Substitutions in an antibody Fv against a Methylophaga Rap1a domain protein

The target is the Rap1a immunity protein domain-containing protein from Methylophaga: MKHYIKTLLLLVLYSAVVVAEDEPDKQCLQISSLTGDYFAQRLEGKTMGEMQQATPPEFMHTEFFKVIDLAINLAFTFPESQTEEQVEQAVYDNCLQHKDH

The starting Fv, numbered sequentially along each chain, is: VH: EVQLVQSGAEVKKPGSSVKVSCKASGGSFRTSTISWVRQAPGQGLEWMGGIYVIIDTANYAQKFQGRVTITADESTSTAYMELSSLRSEDTAVYYCARKIITTQDDTIWGQGTLVTVSS VL: NFMLTQPHSVSESPGKTVTISCTRSSGEKIGNSLYWYQQRPGSAPTTVIYRAKYRPSGVPDRFSGSIDSSSNSASLTISGLKTEDEADYYCQSFDETQKTHVFGGGTKLTVL

Here is the predicted structure of the unmutated complex.
Amino acid sequence: MKHYIKTLLLLVLYSAVVVAEDEPDKQCLQISSLTGDYFAQRLEGKTMGEMQQATPPEFMHTEFFKVIDLAINLAFTFPESQTEEQVEQAVYDNCLQHKDH
Amino acid sequence: EVQLVQSGAEVKKPGSSVKVSCKASGGSFRTSTISWVRQAPGQGLEWMGGIYVIIDTANYAQKFQGRVTITADESTSTAYMELSSLRSEDTAVYYCARKIITTQDDTIWGQGTLVTVSS
Amino acid sequence: NFMLTQPHSVSESPGKTVTISCTRSSGEKIGNSLYWYQQRPGSAPTTVIYRAKYRPSGVPDRFSGSIDSSSNSASLTISGLKTEDEADYYCQSFDETQKTHVFGGGTKLTVL
């Protein structure tokens, strides 16, 4: 009985660790997804001011507003020759690098 | 093209629960806000709650606090609304509605799900 | 919570102009996070105005929205009224205190 319980616990912990190591970084997905969306709007001709005015009021004065504001600014740092997917990937990869150091 | 497809009509007994699904196609699900709005027969629109998928945070109207749970599954691009302790006055058409947080431009509505609560 | 008050019904003749009001009851100012929806009988609602004054693609330019800060209200104006505009109209706004959304009671537009 004790050996079975210890073995089951180790298998559960091992499975949880493997799943956690494979999961995308949630914070980096937030900034990259937002930046990609704003970049697509920039390619459609929307201005930074229009994007700022469209910010949902429920996020104003929150910590998440800082992520929105950063994403809007980042969307104007990429060449228009890039695709939305290229911008998303670049922002995600850069975010991961900053989190590692 | 963006579409929201809801699960089919349901007939429920008082005291039970109902869970309505809302599958989104087209556009970015992560940057969506999914709201749930109901309409009783002959009545107006009533906001029940909504979820900001990107931060996995739901807010509820005070009237429904404690009875409603709104969730989202990014892997299937599907939002859910569960209403518990059903009463006859919960008989309504339940709509999901989507806005994109980055544009806040158009609201796309699902086709509606009729929930009938009767003994 | 605040309330959004709309007239219960309005009526007008084809070709004329109608204005539907949406008044916020609390002391907080009505903001630009305000939406107008049209609902025809038997159908899901559709957006006719978003963020107080903008039209989605496909909505005729005879639909317009505005904010009047002095009366703490929004207005939906439909010019060149057509029989197909006969519907229920709802406004929606954000309650910053409760972090929730509020619908107006709805206005039945009849085109005579």

Every structure and effect described here is computed, not measured.

Introducing heavy-chain I54L/light-chain Y54A is predicted to lower binding. In CDR-H2, I54 lies against target Q30, L34 and F64, with a backbone hydrogen bond to Q30. Leucine loses that bond and F64, and heavy-chain I101 comes off target L34. Light-chain Y54 only grazes target Q53, so the altered branching in the heavy chain is the likelier cause.

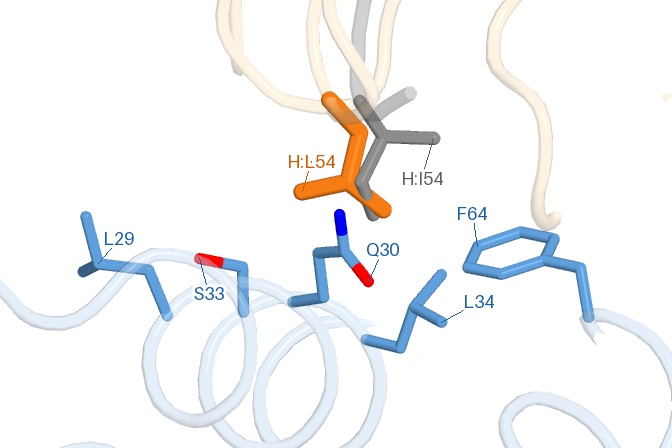
Heavy-chain I54L beside target Q30, L34 and F64, with the old side chain gray, the new one orange and target residues blue. Dashes in these pictures mark polar contacts in a single prediction; the text goes by what most predictions agree on, which may be fewer bonds.

The heavy-chain T31W/light-chain F94N mutant sharply reduces predicted affinity. T31 hydrogen-bonds to target D37, and F94 rests on target P57 and E58. The mutant cannot be placed reliably on the target, so crowding by tryptophan and loss of the light-chain ring are only possible explanations.

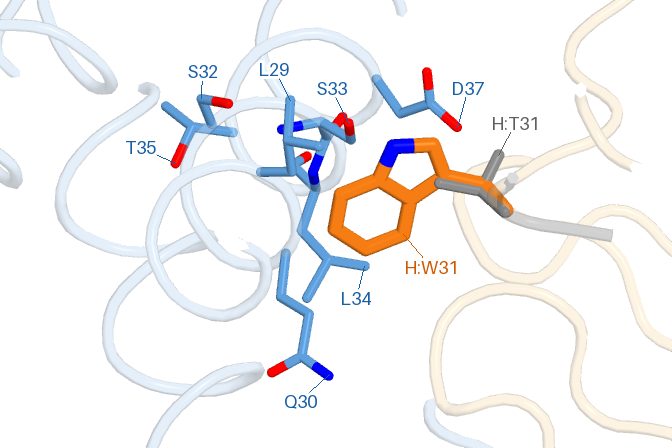
Heavy-chain T31W laid onto the earlier design's pose, near target S33, L34 and D37.

Against the incumbent, still the starting Fv, heavy-chain T102A ranks higher for predicted binding and is kept. Alanine gives up the hydrogen bonds to target Q41 but stays against D37 and Y38, while heavy-chain T31 reaches target L34 and heavy-chain I101 reaches target P56. A smaller residue in CDR-H3 seems to let its neighbours settle closer.

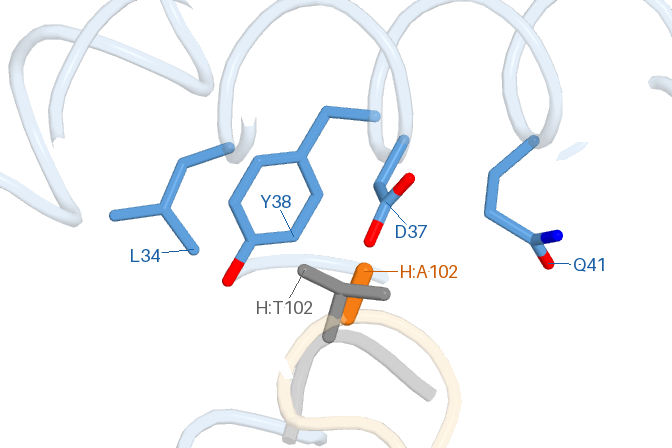
Heavy-chain T102A with target D37, Y38 and Q41.

With heavy-chain R30Y/A102K and light-chain F94W in place, the Fv is expected to bind far worse. Tyrosine loses the hydrogen bond to target S33, lysine adds contact with target Q41, and tryptophan keeps target P57 and E58. The contacts do not readily explain so large a drop, though lysine may be awkward where alanine fits.

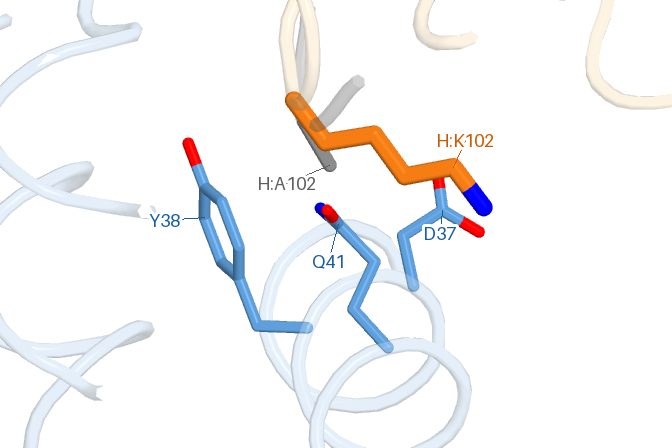
Heavy-chain A102K with target D37, Y38 and Q41.

Heavy-chain S28K/K99R with light-chain F94Y tightens the modelled hold, and all three are carried forward. Where serine hardly reaches target D37, K28 forms salt bridges with both D37 and E84. R99 has no stable partner on the target, and Y94 keeps the phenylalanine's contacts. The new charge pairing is an attractive explanation, but no mutant isolates it.

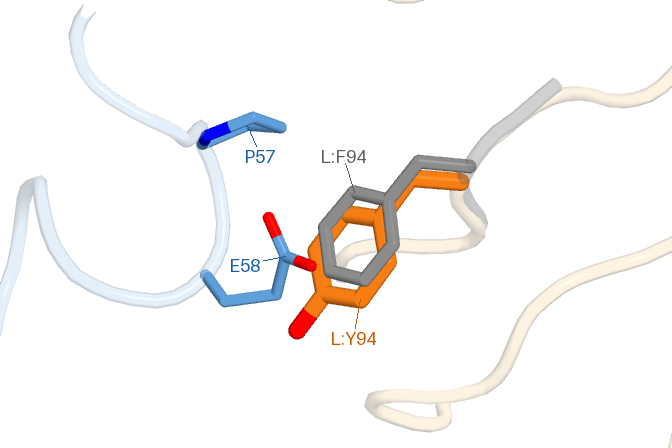
Light-chain F94Y with target P57 and E58.

Introducing heavy-chain A102F is predicted to lower binding greatly. The ring leaves target D37 and spreads across L34, Y38, P56, F59 and I68. Meanwhile heavy-chain T31 and I101 lose target L34, and heavy-chain Q104 loses target P56. Phenylalanine apparently gains its contacts by displacing residues that already cover this surface.

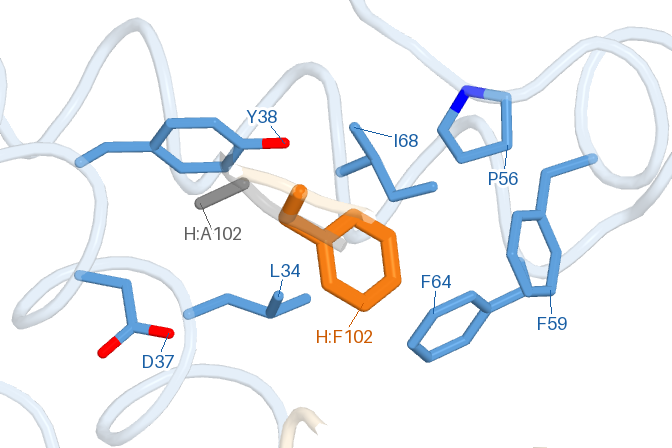
Heavy-chain A102F among target L34, Y38, P56, F59 and I68.

Heavy-chain I54S causes a large loss of computed affinity. Serine only brushes target Q30, giving up the backbone hydrogen bond and the hydrophobic contacts with L34 and F64, and heavy-chain T31 no longer packs against target D37. This single substitution argues that the site needs a substantial nonpolar side chain.

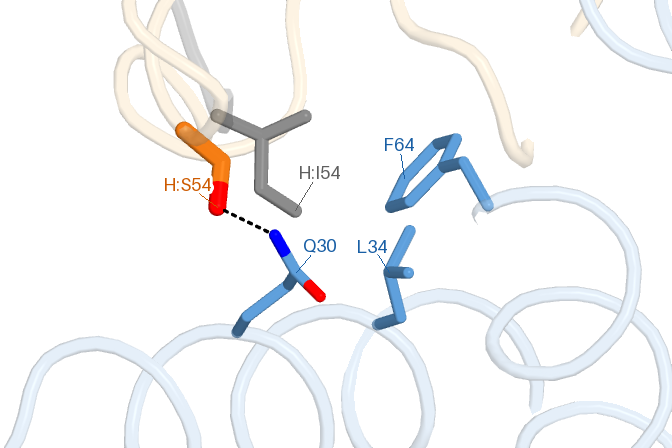
Heavy-chain I54S with target Q30, L34 and F64.

Compared with the incumbent, heavy-chain I101L ranks lower for predicted binding. Leucine keeps target P56 and F59 but trades L34 for I68, and heavy-chain A102 loses target D37. Extra polar contacts from heavy-chain K28 do not compensate. Since the two side chains are isomers, shape probably matters here beyond hydrophobicity.

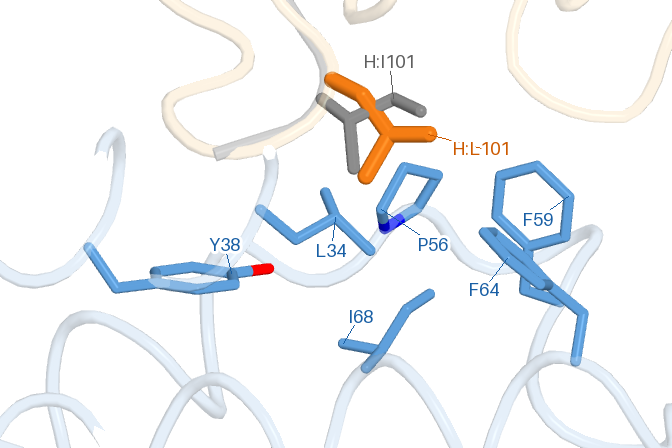
Heavy-chain I101L among target L34, P56, F59 and I68.

With heavy-chain T31M/I100K/I101Y, the Fv is expected to bind much worse. Methionine loses the threonine's hydrogen bond to target D37. K100 gains a salt bridge to that aspartate, but heavy-chain K28 loses its own and heavy-chain A102 loses contact with it. Y101 adds target F64 and I68. Disruption around D37 may outweigh these gains, although the tyrosine's bulk could also contribute.

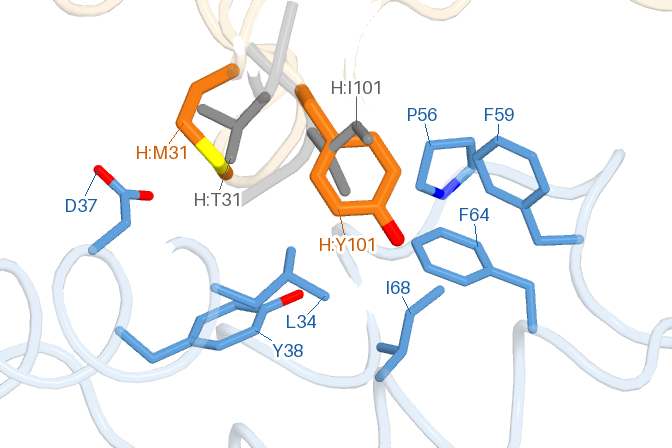
Heavy-chain I101Y and T31M with target L34, D37, P56, F59, F64 and I68.

Heavy-chain T31M/light-chain H101K leaves the modelled hold far looser. Methionine again keeps the packing but lacks the hydrogen bond to target D37. In CDR-L3, histidine hydrogen-bonds to target E58, whereas lysine scarcely reaches it despite the complementary charge. Either lost bond could be responsible.

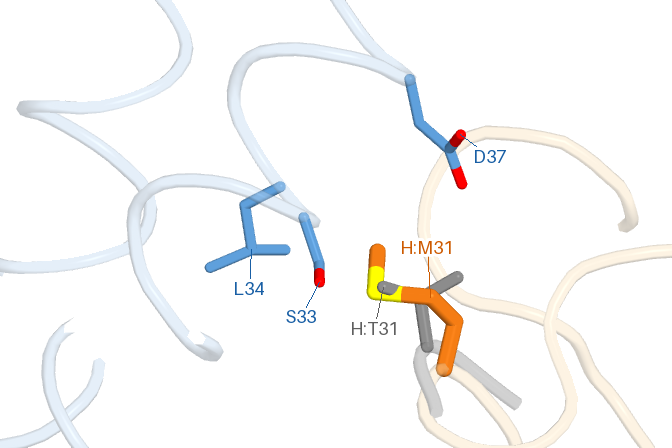
Heavy-chain T31M with target S33, L34 and D37.

Introducing heavy-chain K28R/Q104V leaves predicted binding about the same, and the incumbent stays. Arginine keeps the salt bridges to target D37 and E84 and adds one to E88, while valine touches target A54 as well as P56. The additions bring no evident net benefit, perhaps because exposed salt bridges compete with water.

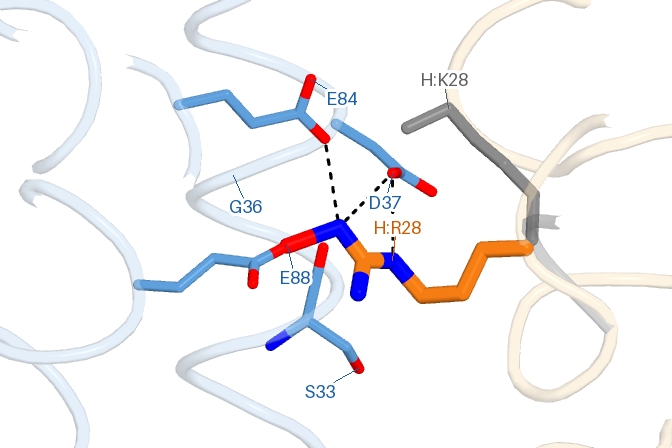
Heavy-chain K28R with target S33, D37, E84 and E88.

The mutant combining heavy-chain I100V with light-chain R51N/Y94R has greatly reduced computed affinity. Valine, like isoleucine, only skims target D37. N51 loses the arginine's packing against target A54, and R94 keeps target E58 but loses P57. Aromatic rings sit well on proline, so the light-chain changes, especially Y94R, are the stronger suspects.

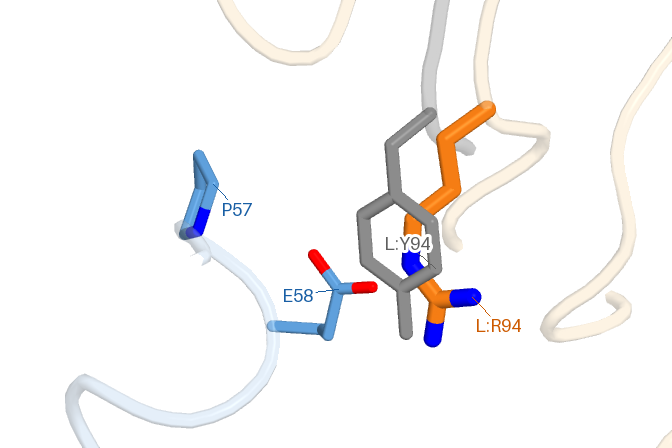
Light-chain Y94R with target P57 and E58.

Set against the incumbent, heavy-chain T33I/Y52Q ranks higher for predicted binding and replaces it. T33 makes no lasting contact, but isoleucine reaches target P56 and F59, while Q52 keeps the tyrosine's contacts with target E58 and F59. Heavy-chain I54 now touches F59 too, and heavy-chain R99, introduced earlier, forms a salt bridge with E58. Isoleucine may extend the hydrophobic contact while the slimmer glutamine makes room, but their contributions cannot be separated.

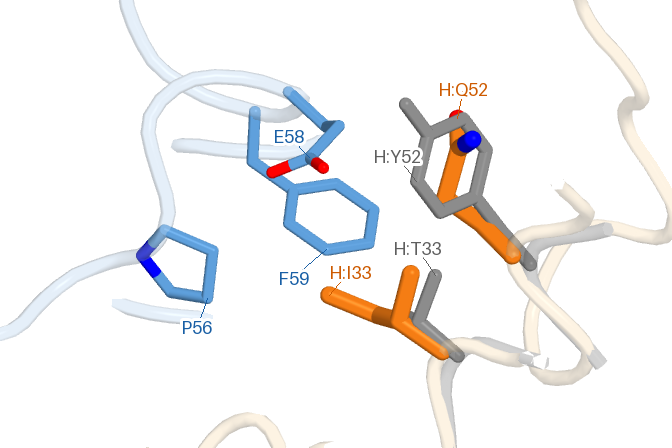
Heavy-chain Y52Q and T33I with target P56, E58 and F59.

With heavy-chain K28T/V53I and light-chain E96V, the Fv is expected to bind about as well, and the incumbent is retained. Threonine replaces the lysine's salt bridges with a hydrogen bond to target D37, I53 finds no steady contact, and V96 packs against target H61 where glutamate hydrogen-bonds. The salt bridges from heavy-chain position 28 thus look dispensable, unless the other substitutions compensate.

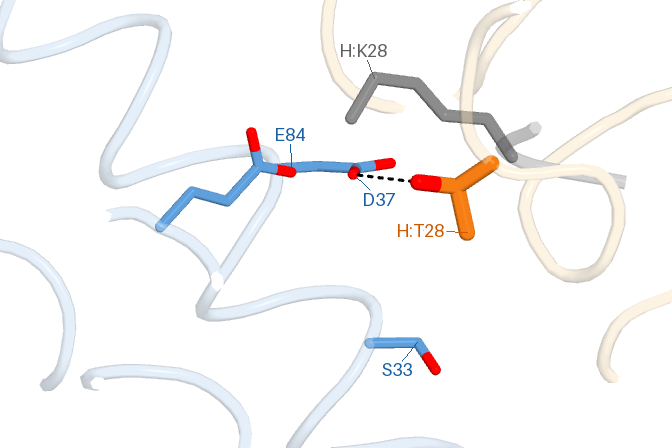
Heavy-chain K28T with target S33, D37 and E84.

Heavy-chain R30Q/I54Y with light-chain Y94W loosens the modelled hold severely. Glutamine keeps the hydrogen bond to target S33 but loses L29, and tryptophan preserves contact with target P57 and E58. Y54 holds target Q30 and reaches V67, but abandons L34, F59 and F64. Heavy-chain T31 also loses its packing and its bond to target D37, suggesting that the ring at position 54 unseats the neighbouring loop.

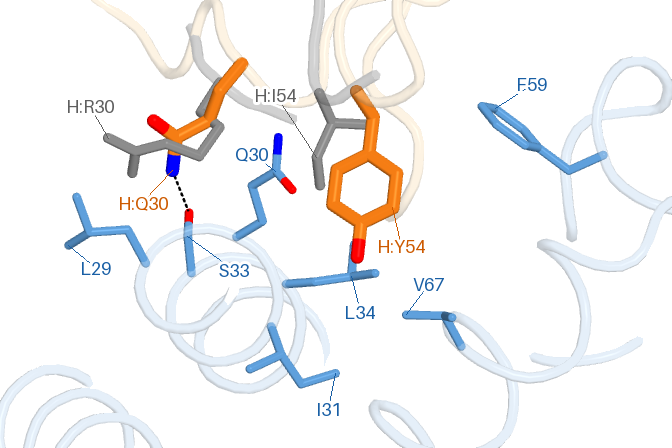
Heavy-chain I54Y and R30Q with target L29, Q30, S33, L34, F59 and V67.

The best design carries heavy-chain S28K/T33I/Y52Q/K99R/T102A and light-chain F94Y. Its interface is confidently modelled, and it is predicted to bind far better than the starting Fv: VH: EVQLVQSGAEVKKPGSSVKVSCKASGGKFRTSIISWVRQAPGQGLEWMGGIQVIIDTANYAQKFQGRVTITADESTSTAYMELSSLRSEDTAVYYCARRIIATQDDTIWGQGTLVTVSS VL: NFMLTQPHSVSESPGKTVTISCTRSSGEKIGNSLYWYQQRPGSAPTTVIYRAKYRPSGVPDRFSGSIDSSSNSASLTISGLKTEDEADYYCQSYDETQKTHVFGGGTKLTVL

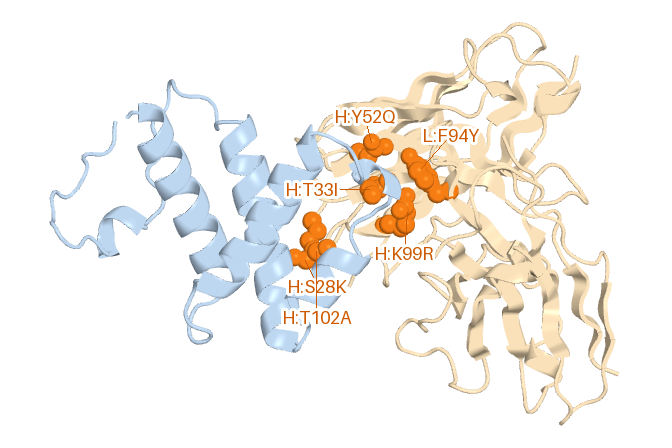
The final complex, with the target pale blue, the Fv pale orange and side chains that differ from the start as orange spheres.

The predictions favor closely fitted aliphatic side chains over target L34, P56, F59 and F64, supplied by isoleucines at heavy-chain 33, 54, 55 and 101. Every mutant replacing heavy-chain I54 or I101 fares worse, even with leucine. Heavy-chain 102, against target D37 and Y38, does best small: alanine outranks both threonine and phenylalanine.

Around this core, they favor hydrogen bonds from heavy-chain T31 to target D37 and from light-chain H101 to target E58, a salt bridge from heavy-chain R99 to E58, and an aromatic ring at light-chain 94, tyrosine in the best design, on target P57. These preferences rest on combined substitutions and are less certain. Heavy-chain 28 appears tolerant, accepting lysine, arginine or threonine. The changes to avoid are bulk at heavy-chain 31, 54 and 102, loss of the light-chain ring, and new contacts gained at the expense of well-seated neighbours.